# A nanobody against a Rhodobacterales thioesterase

The target is a thioesterase from Rhodobacterales.

Target sequence: MRTYVQTWHCDEMGHMNVRHYLGMFDDAAFVLIAMIGHVTDDTYGWADVQHTLRYLQETPRGTAIVVTSELVKLGGKSMTVLHRMTDAATGDVLAEAETVTVYFDLKARKAAPIPDHFREALQAL

Starting nanobody, numbered sequentially along the chain: EVQLVESGGGLVQAGESLRLSCAASGSSISNYPAGWYRQPPGKQREGVAAIVNSGMSGYAESVKGRFAISKANAKNTVYLQMNSLRPEDTAVYYCKVFRGSSSYWGQGTQVTVSS

The two are predicted to dock like this:
């Protein structure tokens, strides 16, 4: 997934503000869930329960960014995904996010087993 | 309620291009994620490309660099540009829009790529 750091992403020093890192990682997670054909509906959804972010380098205005997503762990009711933000020109790792996401039964208000067809779709990505 | 109609499929030679269109009616798709999916013969439906509200898009590894998803909000239409087509891209292609508590599928369009 590719994007660019715009002026409105940046602080007064010309580097991307930390709030936009999570926003870009959240978009990447949403794309992943959309790719398996499911987004939150009346009955089931995906709920993020933990984010661990690491900021490794400052990201200047005009930087071309690629976000990659790797399934690290697939549990019965949860998945753990490592998102990695890299400079498209240099390959340098700029930031990482490890996200734990739970498949959620909205009516019972609890974690639910991930259906087999979603498990297969996630592993095929 | 949204109704989706895919078009642009057909029979092509390997290496050629096709552009699929998914025209929506009934309601606007401007602020909703959309995706393209395919079902190869005898296989399960698989995700091909998705685009979210911010315009960020993602692709299956097998199509990266060859396919491009886009959404033209003024035309209420989702596109899939398919370049450098291969016989393994042969499938029925479906679009999907994720609107509110519902998701909508189109009827599908056949793409057949001969070697």
């Amino acid at each position: 997934m590719r994007t660019y750091v715009q002026t409105w992403h940046c602080d007064e020093m010309g580097h991307m503000n930390v709030r936009h890192y999570l926003g870009m990682f959240d978009d990447a997670a949403f794309v992943l869930i959309a790719m398996i054909g499911h987004v939150t509906d009346d009955t089931y959804g995906w709920a993020d329960v933990q984010h661990t972010l690491r900021y490794l380098q400052e990201t200047p205005r005009g930087t071309a960014i690629v976000v990659t997503s790797e399934l690290v762990k697939l549990g019965g009711k949860s998945m753990t995904v490592l998102h990695r933000m890299t400079d498209a020109a240099t390959g340098d790792v700029l930031a990482e996010a490890e996200t734990v996401t739970v498949y959620f039964d909205l009516k019972a208000r609890k974690a639910a087993p991930i259906p087999d067809h979603f498990r297969e779709a996630l592993q095929a990505l | 309620e949204v109704q989706l109609v895919e078009s642009g499929g057909g029979l092509v030679q390997a290496g050629e291009s096709l552009r699929l269109s998914c025209a929506a009616s009934g309601s606007s798709i401007s602020n909703y994620p959309a995706g393209w999916y395919r079902q190869p013969p005898g296989k399960q439906r698989e995700g091909v490309a998705a685009i979210v509200n911010s315009g960020m898009s993602g692709y299956a590894e097998s199509v990266k660099g060859r396919f491009a998803i886009s959404k033209a909000n003024a035309k209420n239409t989702v596109y899939l540009q398919m370049n450098s087509l291969r016989p393994e891209d042969t499938a029925v292609y479906y679009c999907k829009v994720f609107r509110g508590s519902s998701s909508y599928w189109g009827q599908g369009t056949q793409v057949t790529v001969s070697s």

Every structure and binding outcome here comes from computation, not from experiment.

## The CDRs along the target helix

Should we expect Ala50Pro with Met56Val, both in CDR2, to boost binding over the starting design, our first reference?

Prediction: No, expect a steep decline. Pro50 keeps alanine's contacts with target Ala34 and Met35 and adds Val31, but Val56 retains only target Met1, losing Asp27 and Ala28. The binder also shifts position. The shorter valine or the proline's backbone constraint could be responsible.

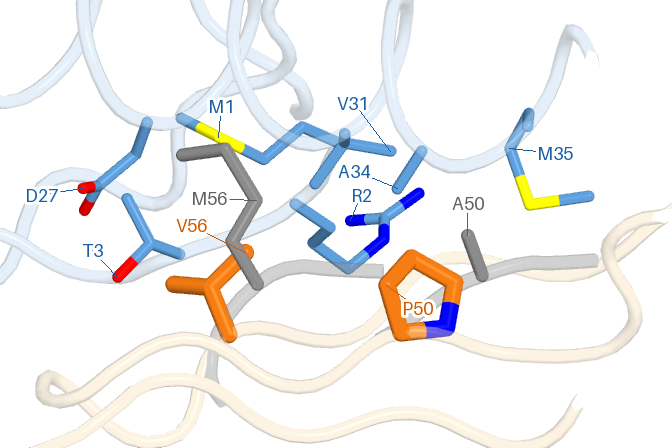
Ala50Pro and Met56Val near target Met1, Asp27, Ala34 and Met35, with old side chains gray, new ones orange and target residues blue. The close-ups each come from a single predicted structure, whose polar contacts are dashed; some don't hold up in repeat predictions, and the text doesn't count them.

Relative to the reference, would Ser54Ala in CDR2 with Gly100Lys in CDR3 raise or lower binding?

Prediction: Lower it, most likely. Alanine lacks the hydroxyl through which Ser54 hydrogen-bonds to target Asp27. Gly100 only grazes target Thr40, and lysine finds no steady partner. The lost hydrogen bond is the likelier cause, though the mutations are not separated.

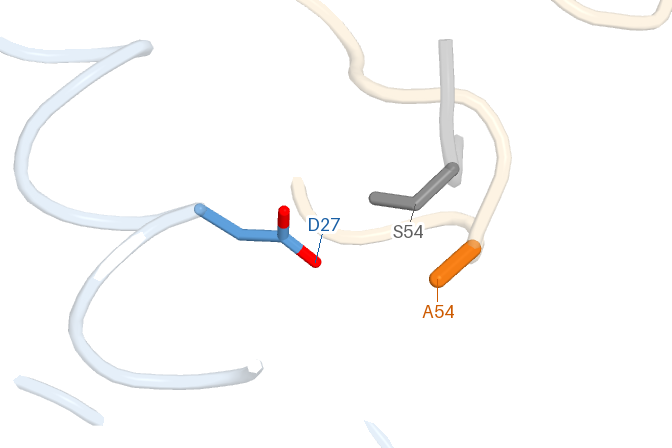
Ser54Ala beside target Asp27.

Is Phe98Leu with Ser101His, both in CDR3, bad news for binding?

Prediction: Yes, very bad news. In the reference, Phe98 lies against target Ala34, Gly37, His38 and Val39, and Ser101 hydrogen-bonds to target Asp42. The variant cannot be placed reliably, perhaps because leucine offers less surface or histidine fits poorly.

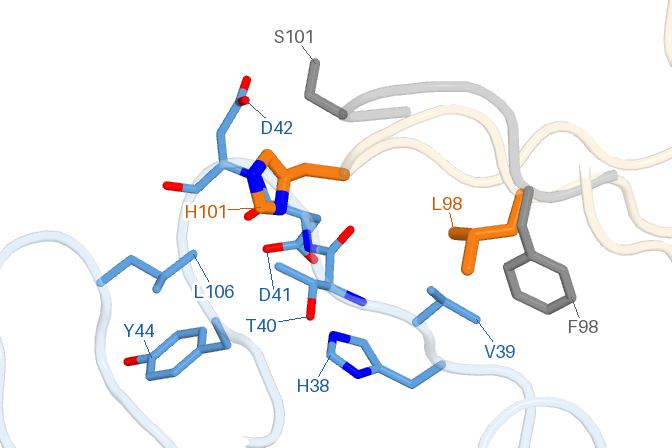
Phe98Leu and Ser101His overlaid on the earlier pose, near target His38, Val39 and Asp42.

Which binds more strongly, the reference or a variant with Ala50Gly and Tyr59His in CDR2?

Prediction: The reference, by a wide margin. Glycine removes the methyl group resting on target Ala34 and Met35, while histidine replaces a tyrosine that just brushes Met35. No dependable binding arrangement emerges, possibly because this hydrophobic patch needs nonpolar cover.

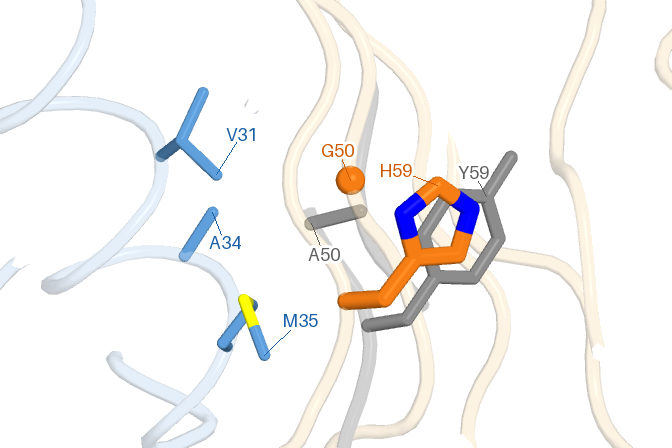
Ala50Gly and Tyr59His near target Val31, Ala34 and Met35.

Does Phe98Trp with Ser103Arg, both in CDR3, undermine what the reference does well?

Prediction: No, it builds on it. The binder repositions, and Trp98 lies on target Phe30 and Ala34, giving up phenylalanine's contacts with the neighbouring loop. Arg103 rests against target Asp42, where serine had no steady contact. Binder Lys96 gains a salt bridge to Asp42, and binder Trp105 a hydrogen bond.

A larger aromatic surface and more partners for this acid plausibly outweigh some lost packing. Both mutations enter the reference.

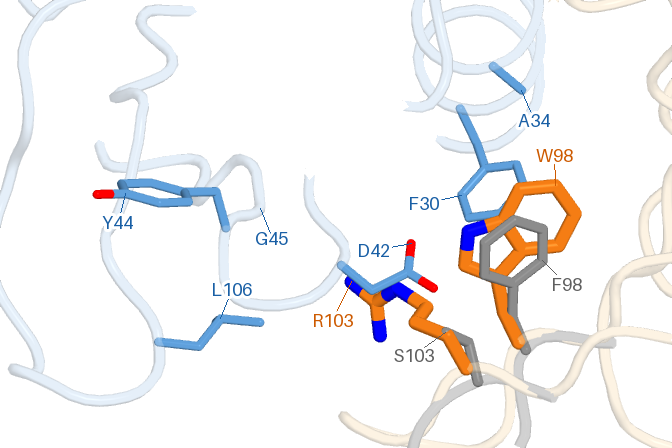
Phe98Trp and Ser103Arg near target Phe30, Ala34 and Asp42, with the earlier binder overlaid on the variant's pose.

Does the CDR1 variant Pro33Val hold the target more tightly?

Prediction: Seemingly not; its grip loosens sharply. Pro33 sits against target Phe30, whereas valine makes no lasting contact. Both are nonpolar, so proline's ring shape or its hold on the backbone probably matters.

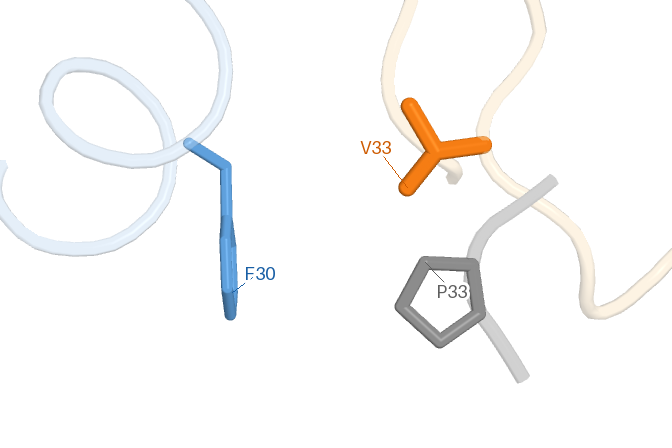
Pro33Val beside target Phe30.

Should we expect Gly58Tyr in CDR2 with Lys96His in CDR3 to boost binding?

Prediction: No, expect a large decline. Tyrosine adds bulk where glycine skims target Val31 and Met35. Histidine, shorter than lysine and mostly neutral, is a poor substitute in the salt bridge to target Asp42. Either could explain why the model finds no trustworthy placement.

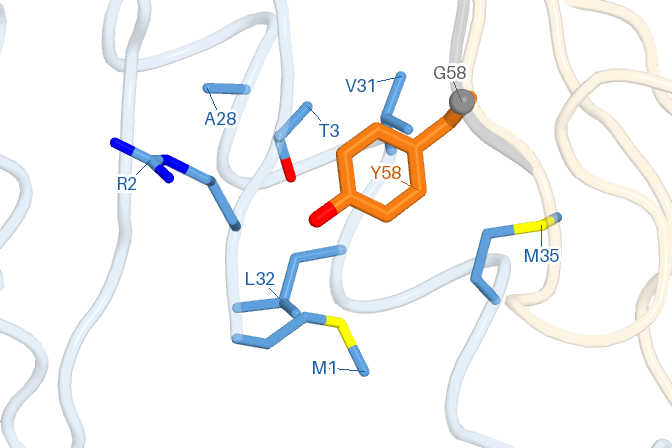
Gly58Tyr overlaid on the earlier pose, near target Val31, Leu32 and Met35.

## CDR2 around target Asp27

Would Met56Asn raise or lower binding relative to the reference?

Prediction: Raise it, most likely. In the current reference, Met56 leans on target Met24, Asp27 and Ala28. Asn56 lies against target Met1 and Asp27 and hydrogen-bonds to Thr3 and Asp27. Its short, neutral amide appears to suit these polar partners better than methionine does. Asn56 is carried forward.

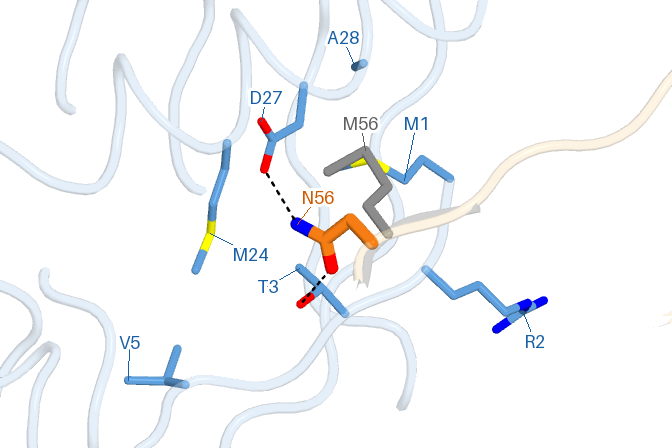
Met56Asn among target Met1, Thr3, Met24 and Asp27.

Is Ser54Asp bad news for binding?

Prediction: Yes, very bad news. The hydrogen bond to target Asp27 gives way to neighbouring negative charges, which probably repel. Binder Asn56 also loses its packing against Asp27, and framework contacts with target His38 and Val39 disappear.

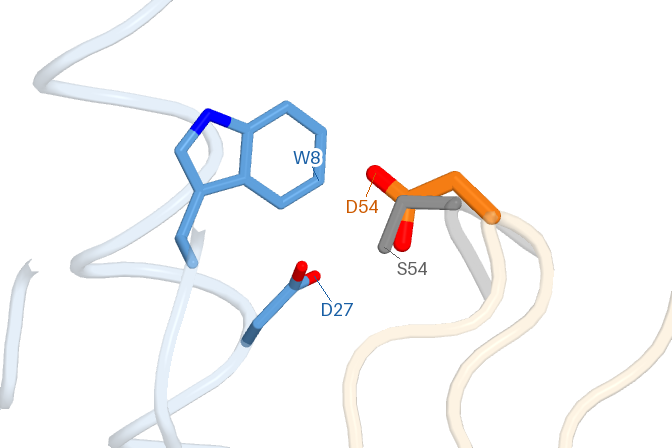
Ser54Asp near target Trp8 and Asp27.

Which binds more strongly, the reference or Asn56Ser with Ser101Gly?

Prediction: The reference, by far. Ser56 keeps target Met1 and the hydrogen bond to Thr3 but no longer reaches Asp27. Gly101, like serine, only brushes target Asp42. Binder Lys96 loses its salt bridge, and new contacts at binder Ser57 and Arg103 apparently cannot compensate. Losing the link to Asp27 is one plausible cause.

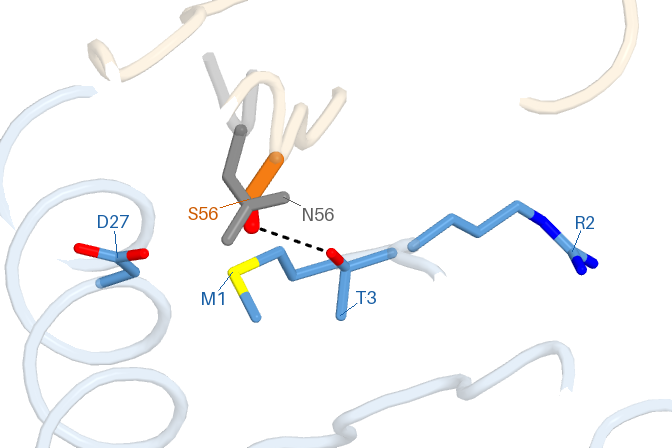
Asn56Ser near target Met1, Thr3 and Asp27.

## CDR2 and the CDR3 edge

Does Tyr59Phe with Ser101Asp undermine what the reference does well?

Prediction: No, it improves on it. Ser101 has only glancing contact with target Asp42 and Leu106, while Asp101 settles against Leu106 and forms a salt bridge with target Arg109. Phe59, like tyrosine, stays marginal beside target Met35, and some framework contact with target Val39 is lost. The new charge pair is the likeliest benefit, although it is not tested alone. Both mutations join the reference.

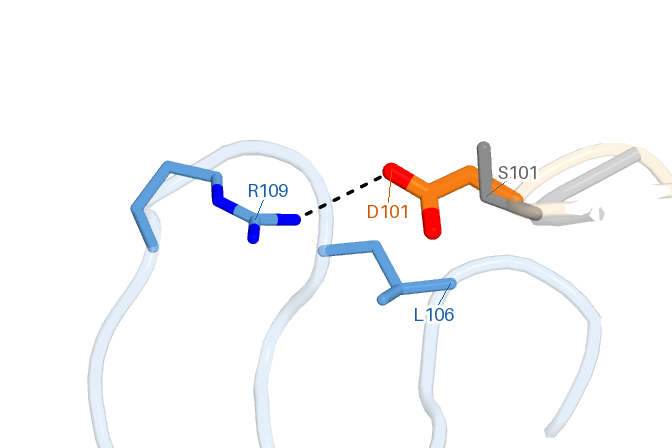
Ser101Asp near target Leu106 and Arg109.

Does the variant with Val52Ala and Asn56Asp hold the target more tightly?

Prediction: Seemingly not; its grip is much looser. Val52 spans target Asp27 and Phe30, but alanine reaches only Asp27. Asp56 keeps the hydrogen bond to target Thr3, yet trades the one to Asp27 for a close like charge. Lost packing and repulsion may both contribute.

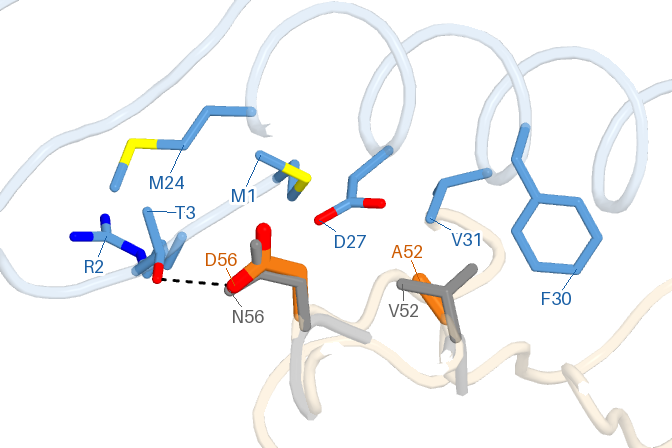
Val52Ala and Asn56Asp near target Thr3, Asp27 and Phe30.

Should we expect Phe59Pro to boost binding?

Prediction: No, expect a steep decline. Either residue only grazes target Met35, so local contacts do not explain the result. Farther away, binder Asp101 loses target Leu106 and Arg109. Proline may distort the backbone and change how the binder sits.

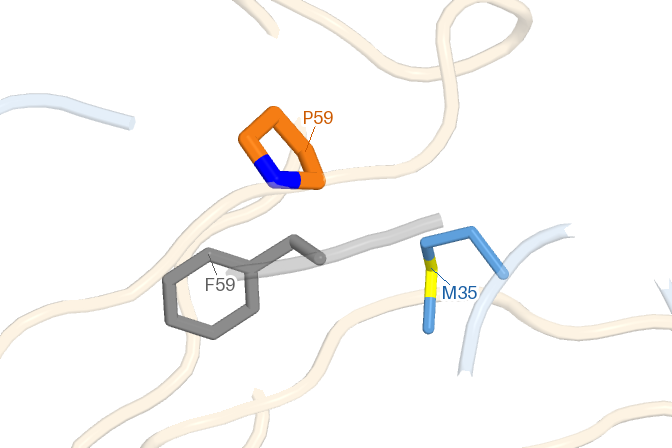
Phe59Pro beside target Met35.

Would Ser54Asn raise or lower binding relative to the reference?

Prediction: Lower it considerably, most likely. Asparagine still hydrogen-bonds to target Asp27, and binder Tyr37 gains packing, but binder Asp101 parts from target Leu106 and Arg109. Together with the alanine and aspartate variants, this suggests that position 54 needs a hydrogen-bond donor that is also small.

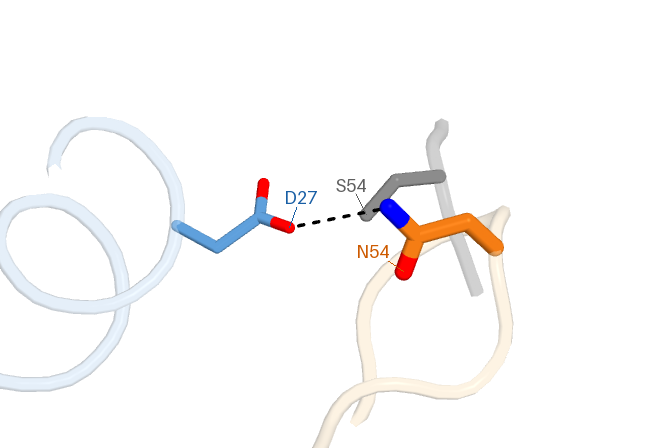
Ser54Asn beside target Asp27.

## The surfaces facing target Asp42 and the helix

Is Ser57Gln in CDR2 with Arg103Phe in CDR3 bad news for binding?

Prediction: Yes, very bad news. Position 57 remains peripheral, near target Met1 and Val31. Phe103 lies against target Val39 and Asp42 but cannot make arginine's hydrogen bond to the backbone of target Tyr44. The framework gains contact with target His38, while the salt bridges from binder Lys96 and Asp101 vanish. Arg103 may help hold this polar network together.

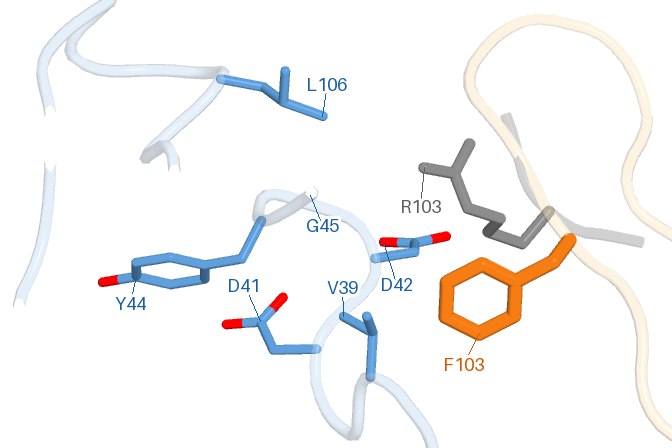
Arg103Phe near target Val39, Asp42 and Tyr44.

Which binds more strongly, the reference or Val52Lys?

Prediction: The reference does. Lysine preserves valine's packing on target Asp27 and Phe30 and adds salt bridges to Asp26 and Asp27, so the contacts alone do not account for the decline. The cost of stripping water from a charged, flexible side chain may exceed the gain.

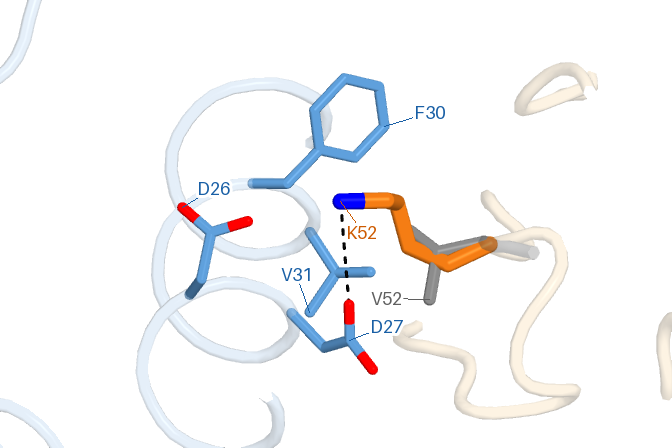
Val52Lys near target Asp26, Asp27 and Phe30.

Does Asn56Gln with Gly58Ile undermine what the reference does well?

Prediction: Yes, severely. Glutamine lengthens the side chain that bonds to target Thr3 and Asp27, and isoleucine adds bulk beside target Val31 and Met35. With no reliable model of the complex, either a misplaced amide or crowding remains possible.

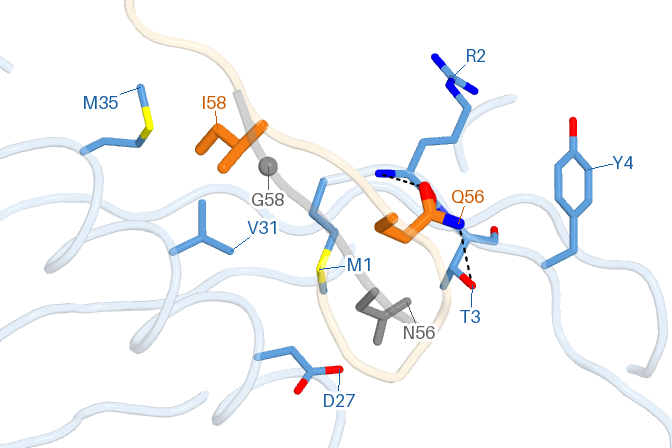
Asn56Gln and Gly58Ile near target Thr3, Asp27, Val31 and Met35.

Does the Lys96Arg variant hold the target more tightly?

Prediction: Seemingly not; its grip weakens greatly. Arginine keeps the positive charge but loses the salt bridge to target Asp42, merely skimming His38 and Val39. Binder Trp105 loses its hydrogen bond to Asp42, and binder Asp101 separates from target Leu106 and Arg109. The site apparently needs lysine's shape as well as its charge.

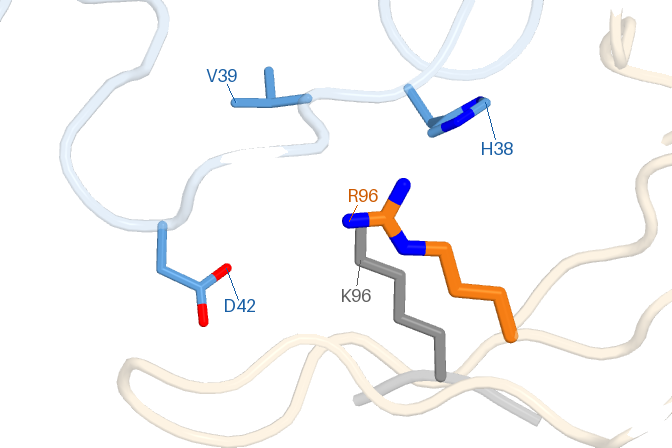
Lys96Arg near target His38, Val39 and Asp42.

Should we expect Gly58Val to boost binding?

Prediction: No, expect a large decline. Glycine makes only faint contact with target Val31 and Met35, yet valine alone leaves the binder without a credible placement, as in the tyrosine and isoleucine variants. There may be no room for these side chains, or the backbone may need glycine's flexibility.

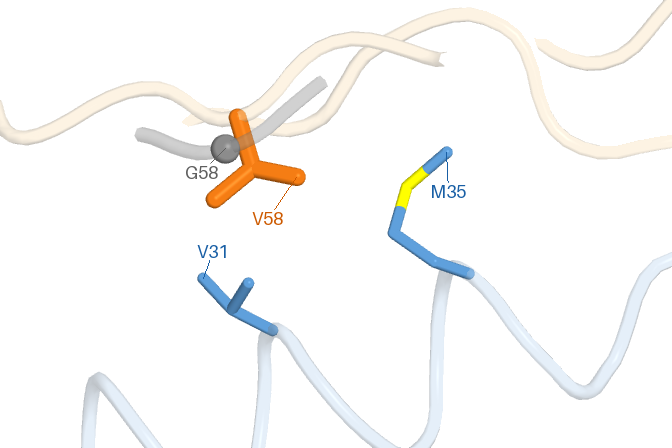
Gly58Val near target Val31 and Met35.

## What this target wants from a binder

The best design carries Met56Asn, Tyr59Phe, Phe98Trp, Ser101Asp and Ser103Arg. It is predicted to bind far better than the starting nanobody, with a confidently modelled interface.

Final sequence: EVQLVESGGGLVQAGESLRLSCAASGSSISNYPAGWYRQPPGKQREGVAAIVNSGNSGFAESVKGRFAISKANAKNTVYLQMNSLRPEDTAVYYCKVWRGDSRYWGQGTQVTVSS

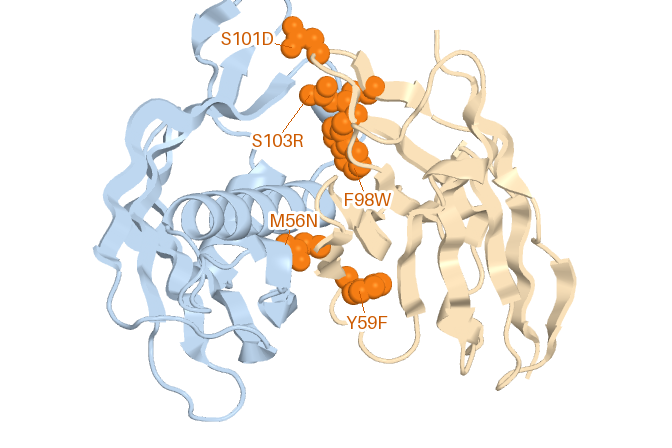
The final complex, with the target pale blue, the binder pale orange and side chains that differ from the start as orange spheres.

On the target helix, the predictions favor closely fitting nonpolar groups. Binder Pro33, Val52 and Trp98 cover target Phe30, and Trp98 also rests on Ala34, whose backbone hydrogen-bonds to framework Tyr37. Around target Asp27 they favor compact, neutral donors: binder Ser54 and Asn56, the latter also bonding to target Thr3.

At the other end, they favor complementary charges. Binder Lys96 pairs with target Asp42, supported by binder Trp105 and by Arg103, which also bonds to the backbone of target Tyr44. Binder Asp101 pairs with target Arg109 beside Leu106.

The predictions argue against acids next to target Asp27, and against bulk at binder position 58, proline at 59 or lysine at 52. Even conservative swaps such as Ser54Asn and Lys96Arg are disfavored, so a side chain's size and shape seem to count as much as its chemical class.